Student: I have a nanobody designed against a BrnT family toxin from Gemmatimonadota. How does it sit?

Target sequence: MAILPDYFPDLEGFQWDAGNQAKNWDGHQVASGEIEQSFFNRPVIVAADRKHSRVEARHYLLGRSNEGRELTITFTIRGRLIRPIMARPMSRRERREYAQRKAVEAEGT

Starting nanobody: QVQLVESGGGLVQAGGSLRLSCAASGITFFLAKMGWYRQAPGKERELVAGINFLGSKTYYADSVKGRFTISRDNAKNTVYLQMNSLKPEDTAVYYCAAKITLRGRSEYWGQGTQVTVSS

Predicted complex (target, then binder):
């Protein structure tokens, strides 16, 4: 028995190509591996990015790399793939929000 | 350690409402497709409602369409099932389920919460 119908596509991975791979490294020295890690290291905060084009929905994520680098990542979904658009270190405000979430999750319930 | 914990079940009169919650821990919640299933005595477990990762799409079984609403709060790692206009036929154990396929395939189930609708 499938948990959800097949017409709900499963996420399969990340989409990287020349259009998005070098930009994050050149601009903020964030490697694609650090970006991918940030989706799997708890905590993760995700929100819609309502300021962008209605043609393709965008989201942002606050997360951390395996080495603890705290990153803000803008991404979209294309088909069954996560497509990172931009990644940068968190702002001071974002780090405060993230720290609050870390404290809540560390108390463990 | 992944846990899905349902709450909000109980006894309610026909026509009434209940709101079920499922709190998830130990997973990157927003990557999961979430679903509510139910199983009545002597019947097979059936999908009642589903919601895609990020909440972009929802699904409802025909028997509950228009009465039940699934939603998710990614900030609280929680999925909800608002059940309105309840009927005795809705009596069942309701289970929360999660599926994540990124970096392998993982499926998780909660322990279930009893919903009893009396006439």
């Amino acid at each position: 028995m499938a948990i959800l119908p097949d017409y709900f596509p499963d996420l399969e991975g990340f989409q990287w190509d020349a259009g998005n791979q070098a930009k994050n490294w050149d601009g903020h020295q964030v490697a694609s591996g650090e970006i991918e890690q940030s989706f799997f290291n708890r905590p993760v905060i995700v929100a819609a990015d309502r300021k962008h084009s209605r043609v393709e929905a965008r989201h942002y994520l606050l997360g951390r790399s395996n080495e603890g680098r705290e990153l803000t990542i803008t991404f979209t979904i294309r088909g069954r793939l996560i497509r990172p658009i931009m990644a940068r270190p968190m702002s001071r405000r974002e780090r405060r929000e993230y720290a609050q979430r870390k404290a809540v999750e560390a108390e463990g319930t | 350690q992944v846990q899905l914990v349902e709450s909000g079940g109980g006894l309610v009169q026909a026509g009434g409402s209940l709101r079920l919650s499922c709190a998830a821990s130990g997973i990157t919640f927003f990557l999961a497709k979430m679903g509510w299933y139910r199983q009545a005595p002597g019947k097979e477990r059936e999908l009642v409602a589903g919601i895609n990762f990020l909440g972009s799409k929802t699904y409802y079984a025909d028997s509950v369409k228009g009465r039940f609403t699934i939603s998710r709060d990614n900030a609280k790692n929680t999925v909800y099932l608002q059940m309105n206009s309840l009927k005795p036929e809705d009596t069942a154990v309701y289970y929360c389920a999660a599926k994540i396929t990124l970096r392998g395939r993982s499926e998780y189930w909660g322990q279930g919460t009893q919903v009893t609708v009396s006439s």

Tutor: Binding effects here are predictions from computer-generated structures, so neither shapes nor outcomes are measured. Numbering runs sequentially along each chain, without an antibody scheme.

The target's N-terminal loop lies across the binder's framework and CDRs. Binder Tyr37 hydrogen-bonds to its backbone, while Lys33 and Lys99 form salt bridges with its Asp10. In CDR1, Phe30 nestles among target Phe39, Val44, Val46, Leu61 and Phe75. In CDR3, Leu102 rests against target Leu11 through Phe14, plus Phe40.

Student: Could mutating binder leucine 102 to phenylalanine weaken the interaction?

Tutor: Yes, it likely weakens it. Leu102 fits between the target's loop and Phe40, whereas the mutant has no reliable pose. A rigid ring may be too bulky there.

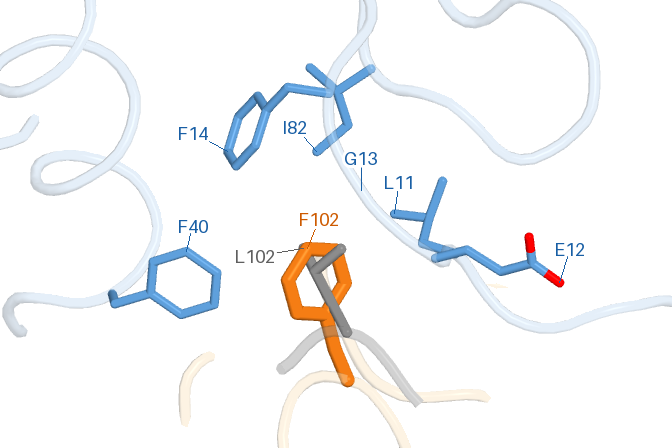
Leucine 102 to phenylalanine beside target Leu11, Phe14 and Phe40, with the old side chain gray, the new one orange and target residues blue. Only one of the repeated predictions is pictured each time, with dashes for its possible hydrogen bonds; the description keeps to bonds found in a majority of the models.

Student: Hypothetically, would phenylalanine 30 to tyrosine, tyrosine 59 to valine and glutamate 107 to aspartate make binding worse or better?

Tutor: Far worse, by prediction, with no trustworthy placement. Tyr30 may push a hydroxyl into the target's hydrophobic patch, and Val59 may not reach target Tyr7 and Phe8. Position 107 originally touches target Ile3. No mutation can be blamed individually.

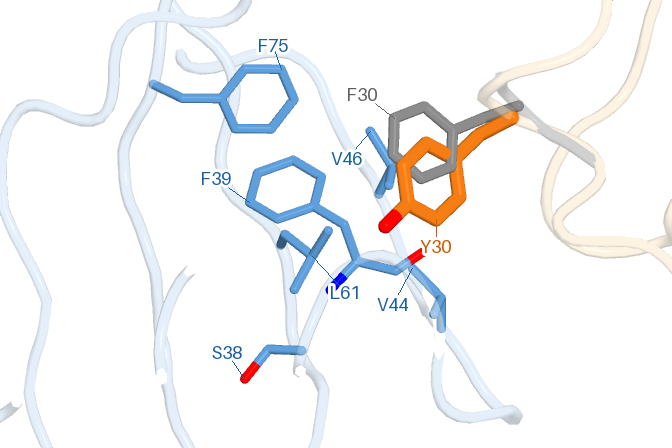
Phenylalanine 30 to tyrosine, overlaid on the earlier pose, near target Phe39, Val46, Leu61 and Phe75.

Student: What is your best estimate for threonine 28 to valine, leucine 54 to phenylalanine and lysine 57 to asparagine?

Tutor: They strengthen binding, by this estimate, and become the baseline. Val28 gives up a hydrogen bond to target Phe39's backbone but adds Phe40 to its Val44 contact. Phe54 keeps target His59 and trades Ile77 for Val46 and Phe75. Asn57 settles against target Phe8, which lysine only grazes. Better hydrophobic coverage may explain the shared gain.

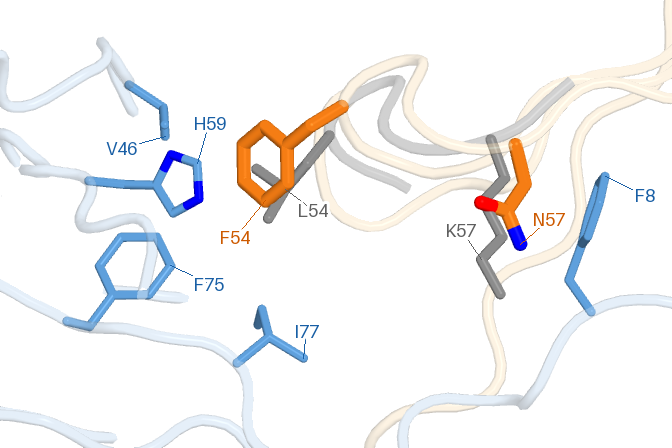
Leucine 54 to phenylalanine and lysine 57 to asparagine, with target Phe8, Val46, His59 and Phe75.

Student: Would you expect leucine 102 to threonine to help engage the target?

Tutor: No, it should hinder engagement greatly, and no dependable pose emerges. Threonine is smaller and more polar, so it probably replaces leucine poorly against target Leu11, Phe14 and Phe40.

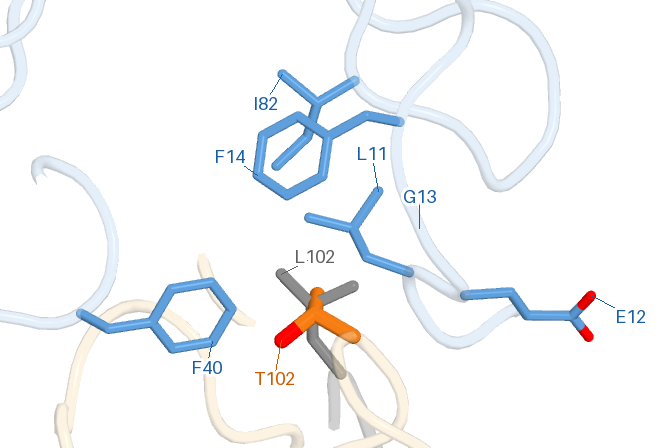
Leucine 102 to threonine beside target Leu11, Phe14 and Phe40.

Student: Would phenylalanine 53 to tyrosine help or hurt?

Tutor: It should help, and it joins the baseline. The ring still leans on target Leu11 and now also hydrogen-bonds to that residue's backbone. As this is the only mutation, the added hydroxyl is the likely reason.

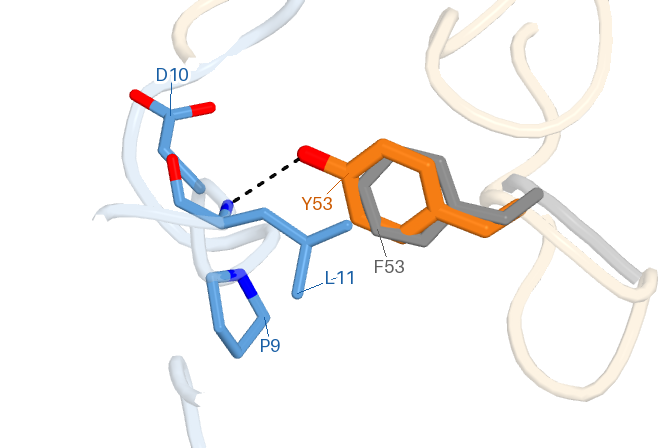
Phenylalanine 53 to tyrosine near target Pro9, Asp10 and Leu11.

Student: How does a mutant with asparagine 52 to aspartate, leucine 102 to isoleucine and glutamate 107 to aspartate compare in affinity?

Tutor: It is predicted to outperform the baseline, and replaces it. Ile102 keeps leucine's neighbors, regains target Phe14, which had slipped out of contact, and forms a main-chain hydrogen bond with target Leu11. Asp52 and Asp107 still touch target Phe8 and Ile3, respectively. Binder Lys33 leaves target Leu4 and gains a salt bridge with Asp6, while binder Tyr37's hydrogen bond moves from Ile3 to Leu4. The credit belongs to the set.

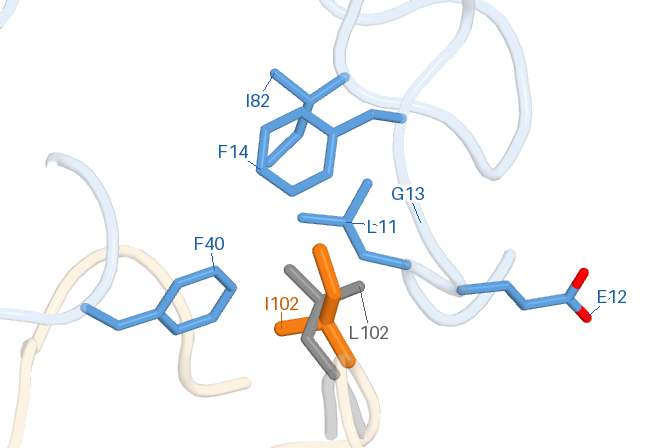
Leucine 102 to isoleucine among target Leu11, Glu12, Gly13, Phe14 and Phe40.

Student: Could valine 28 to threonine, tyrosine 53 to phenylalanine and asparagine 57 to lysine weaken the interaction?

Tutor: Yes, these reversions likely weaken it severely. Thr28 recovers its hydrogen bond to target Phe39 but loses Phe40, Phe53 cannot bond to target Leu11, and Lys57 still touches target Phe8. The bridge from binder Lys33 to target Asp6 also disappears. This fits the benefit of Tyr53, though the other reversions may contribute.

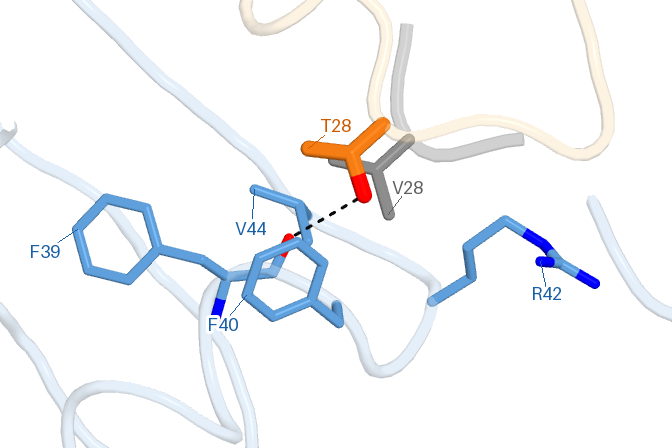
Valine 28 to threonine near target Phe39, Phe40 and Val44.

Student: Would leucine 31 to threonine, aspartate 52 to phenylalanine and arginine 103 to tryptophan make binding worse or better?

Tutor: Much worse, predictions suggest, and the placement is uncertain. In the baseline, Leu31 and Arg103 both touch target Phe40, and Arg103 pairs with target Glu36. Tryptophan cannot keep that salt bridge, threonine offers less hydrophobic surface, and Phe52 might crowd target Phe8.

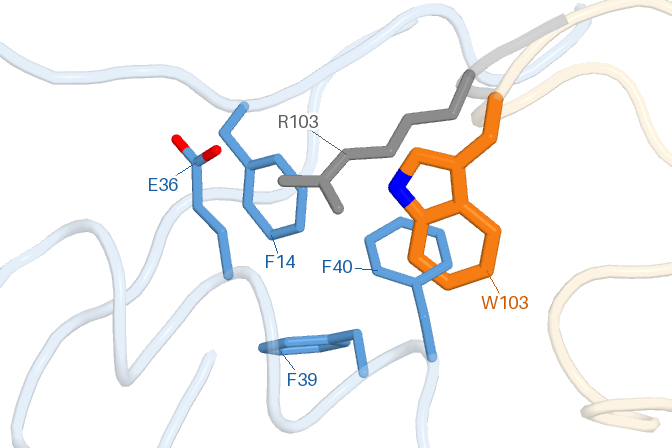
Arginine 103 to tryptophan, overlaid on the earlier pose, near target Glu36 and Phe40.

Student: What is your estimate for glycine 26 to aspartate, aspartate 52 to lysine and arginine 103 to isoleucine?

Tutor: They weaken binding sharply, by this estimate, leaving no credible pose. Gly26 only brushes target Arg42. Lys52 reverses a charge beside target Phe8, and Ile103 forfeits the bridge to target Glu36. Positions 52 and 103 again change together, so their effects stay entangled.

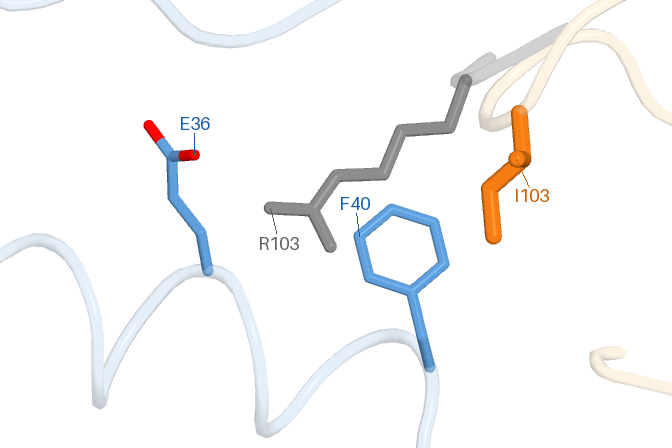
Arginine 103 to isoleucine, overlaid on the earlier pose, with target Glu36 and Phe40.

Student: Would you expect glycine 35 to serine, lysine 99 to arginine and isoleucine 102 to proline to help?

Tutor: No, they should hinder engagement badly, and the binder finds no convincing position. Lys99 bonds to the backbone of target Ile3 and Leu4 and pairs with Asp10, an arrangement bulkier arginine may upset. Proline could distort the main chain that bonds to target Leu11. Ser35 adds a side chain close to target Leu4.

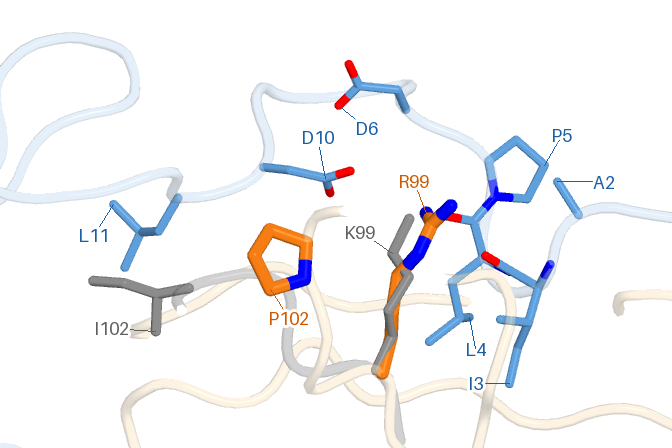
Isoleucine 102 to proline and lysine 99 to arginine, overlaid on the earlier pose, with target Ile3, Leu4, Asp10 and Leu11.

Student: Would lysine 33 to arginine, tyrosine 53 to leucine and aspartate 107 to asparagine help or hurt?

Tutor: They should hurt. Arg33 stays against target Phe8 and bonds to Pro9's backbone, but loses lysine's bridges to Asp6 and Asp10. Both Leu53 and binder Ile102 lose their hydrogen bonds to target Leu11, while Asn107 keeps target Ile3. Binder Arg105 picks up target Asp10, apparently without making up the difference.

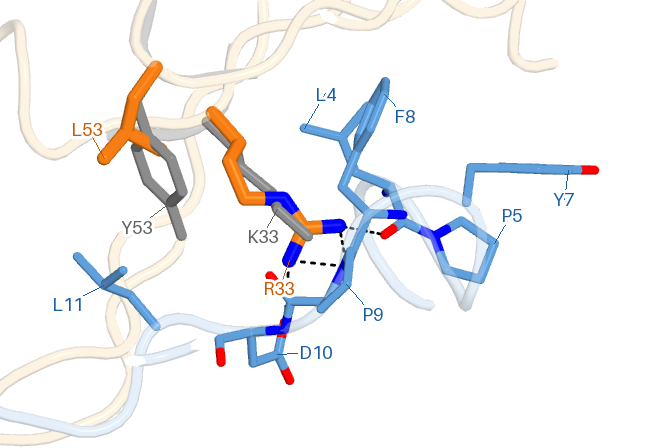
Lysine 33 to arginine and tyrosine 53 to leucine, with target Phe8, Pro9, Asp10 and Leu11.

Student: How does the mutant with valine 28 to leucine, methionine 34 to leucine and isoleucine 102 to proline compare?

Tutor: Its predicted affinity falls far short of the baseline, and its pose is unresolved. Leu28 enlarges a side chain facing target Phe40 and Val44, while Met34 hardly reaches target Leu4. Proline at 102 recurs, making it a suspect, though it never appears alone.

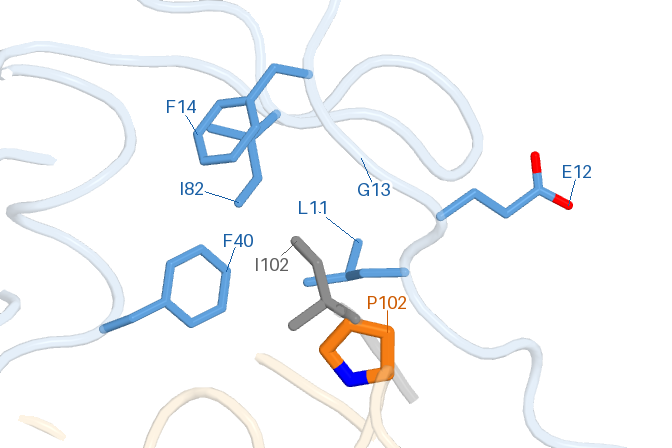
Isoleucine 102 to proline beside target Leu11, Phe14 and Phe40.

Student: Could leucine 31 to tyrosine weaken the interaction?

Tutor: Yes, it likely weakens it greatly, with no reliable pose remaining. Leu31 lies against target Phe40, where a larger ring with a polar tip may not fit. Here the single mutation accounts for the loss.

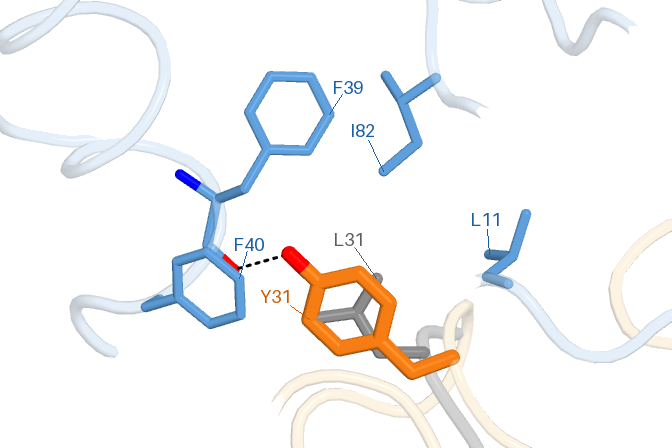
Leucine 31 to tyrosine near target Leu11, Phe39, Phe40 and Ile82.

Student: Hypothetically, would alanine 98 to proline make binding worse or better?

Tutor: Far worse, as modelled. Ala98 only skims target Ile3 and Leu4, but the mutant adopts a different pose, with Pro98 against target Pro9. Proline may reshape the base of CDR3, right beside the binder's well-connected Lys99.

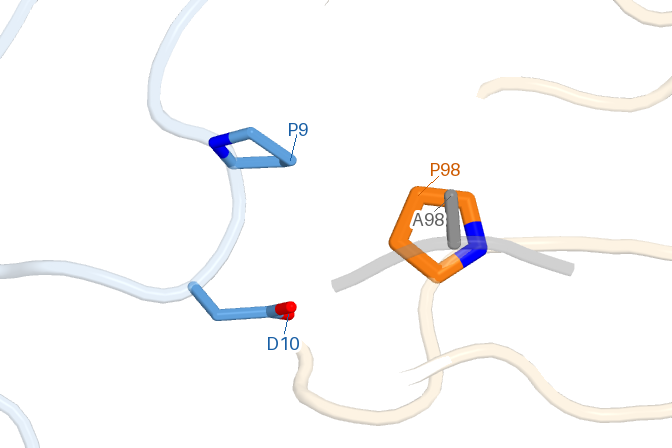
Alanine 98 to proline, with the old binder overlaid on the new pose, near target Pro9 and Asp10.

Student: What is your estimate for phenylalanine 30 to isoleucine, phenylalanine 54 to tryptophan and asparagine 57 to isoleucine?

Tutor: They weaken binding substantially, by this estimate. Ile30 keeps target Phe39, Val46 and Phe75 but no longer reaches Val44 or Leu61. Trp54 exchanges target Val46 for Ile77, Ile57 stays on target Phe8, and binder Lys33 loses target Asp6. An underfilled hydrophobic patch is one plausible cause.

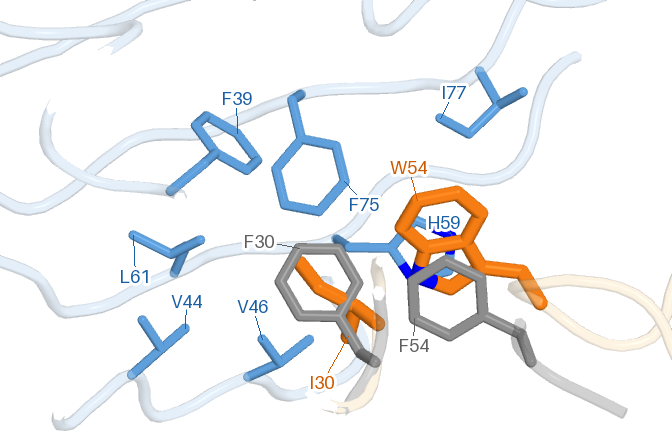
Phenylalanine 30 to isoleucine and phenylalanine 54 to tryptophan, with target Phe39, Val46, His59, Leu61 and Phe75.

Student: Would you expect valine 28 to threonine, phenylalanine 30 to valine and phenylalanine 54 to leucine to help?

Tutor: No, they should hinder engagement strongly. Val30 retains only target Val46 and Phe75. Leu54 swaps target Val46 for Ile77, and Thr28 trades target Phe40 for the hydrogen bond to Phe39. Polar links to target Leu4, Asp6 and Leu11 also drop away. Scattered new contacts apparently cannot replace the two rings and those links.

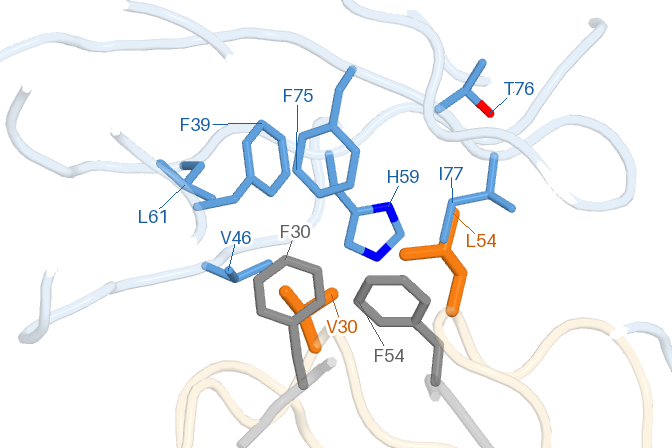
Phenylalanine 30 to valine and phenylalanine 54 to leucine, with target Val46, His59, Phe75 and Ile77.

Student: Would isoleucine 27 to phenylalanine, glycine 35 to lysine and aspartate 107 to alanine help or hurt?

Tutor: They should hurt considerably. The pose shifts, taking position 27 from the fringe of target Arg42 to that of Tyr7 and Pro9. Neither Lys35 nor Ala107 makes lasting contact, and binder Tyr37 and Lys99 lose hydrogen bonds to target Leu4 and Ile3, respectively. Lysine may be too large where glycine sits beside Leu4.

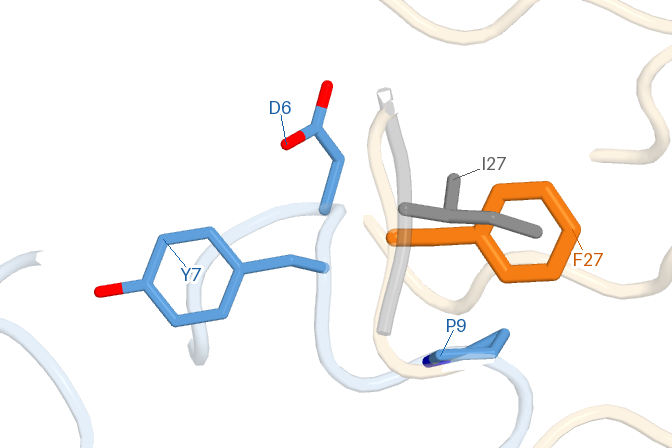
Isoleucine 27 to phenylalanine, with the old binder overlaid on the new pose, near target Asp6, Tyr7 and Pro9.

Student: Which design comes out best overall?

Tutor: The baseline carrying Val28, Asp52, Tyr53, Phe54, Asn57, Ile102 and Asp107. It is predicted to bind far better than the start, with a confidently modelled interface.

Final nanobody: QVQLVESGGGLVQAGGSLRLSCAASGIVFFLAKMGWYRQAPGKERELVAGIDYFGSNTYYADSVKGRFTISRDNAKNTVYLQMNSLKPEDTAVYYCAAKITIRGRSDYWGQGTQVTVSS

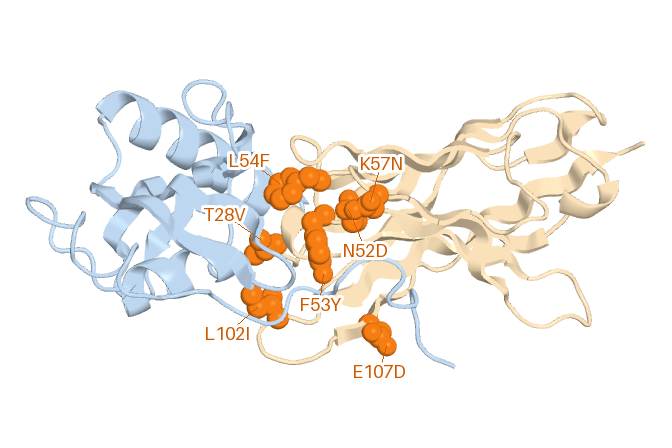
The final complex, with the target pale blue, the binder pale orange and side chains that differ from the start as orange spheres.

Student: So what does this target want from a binder?

Tutor: The predictions favor well-fitted hydrophobic side chains together with a polar grip on its N-terminal loop. Binder Phe30 and Phe54 cover the patch around target Val46 and Phe75. Around target Phe40, the preference is for aliphatic residues: valine at 28, leucine at 31, and isoleucine or leucine at 102.

Along the loop, the favored designs keep binder Lys33 and Lys99 facing the target's aspartates, Tyr37 bonding to target Leu4's backbone, and Tyr53 bonding to Leu11's. Binder Arg103 adds a bridge to target Glu36.

Single mutants argue against tyrosine at 31, phenylalanine or threonine at 102, and proline at 98. With less certainty, because the evidence comes from combinations, the predictions also discourage shrinking Phe30, enlarging Gly35, putting proline at 102, or replacing Lys33, Lys99 or Arg103.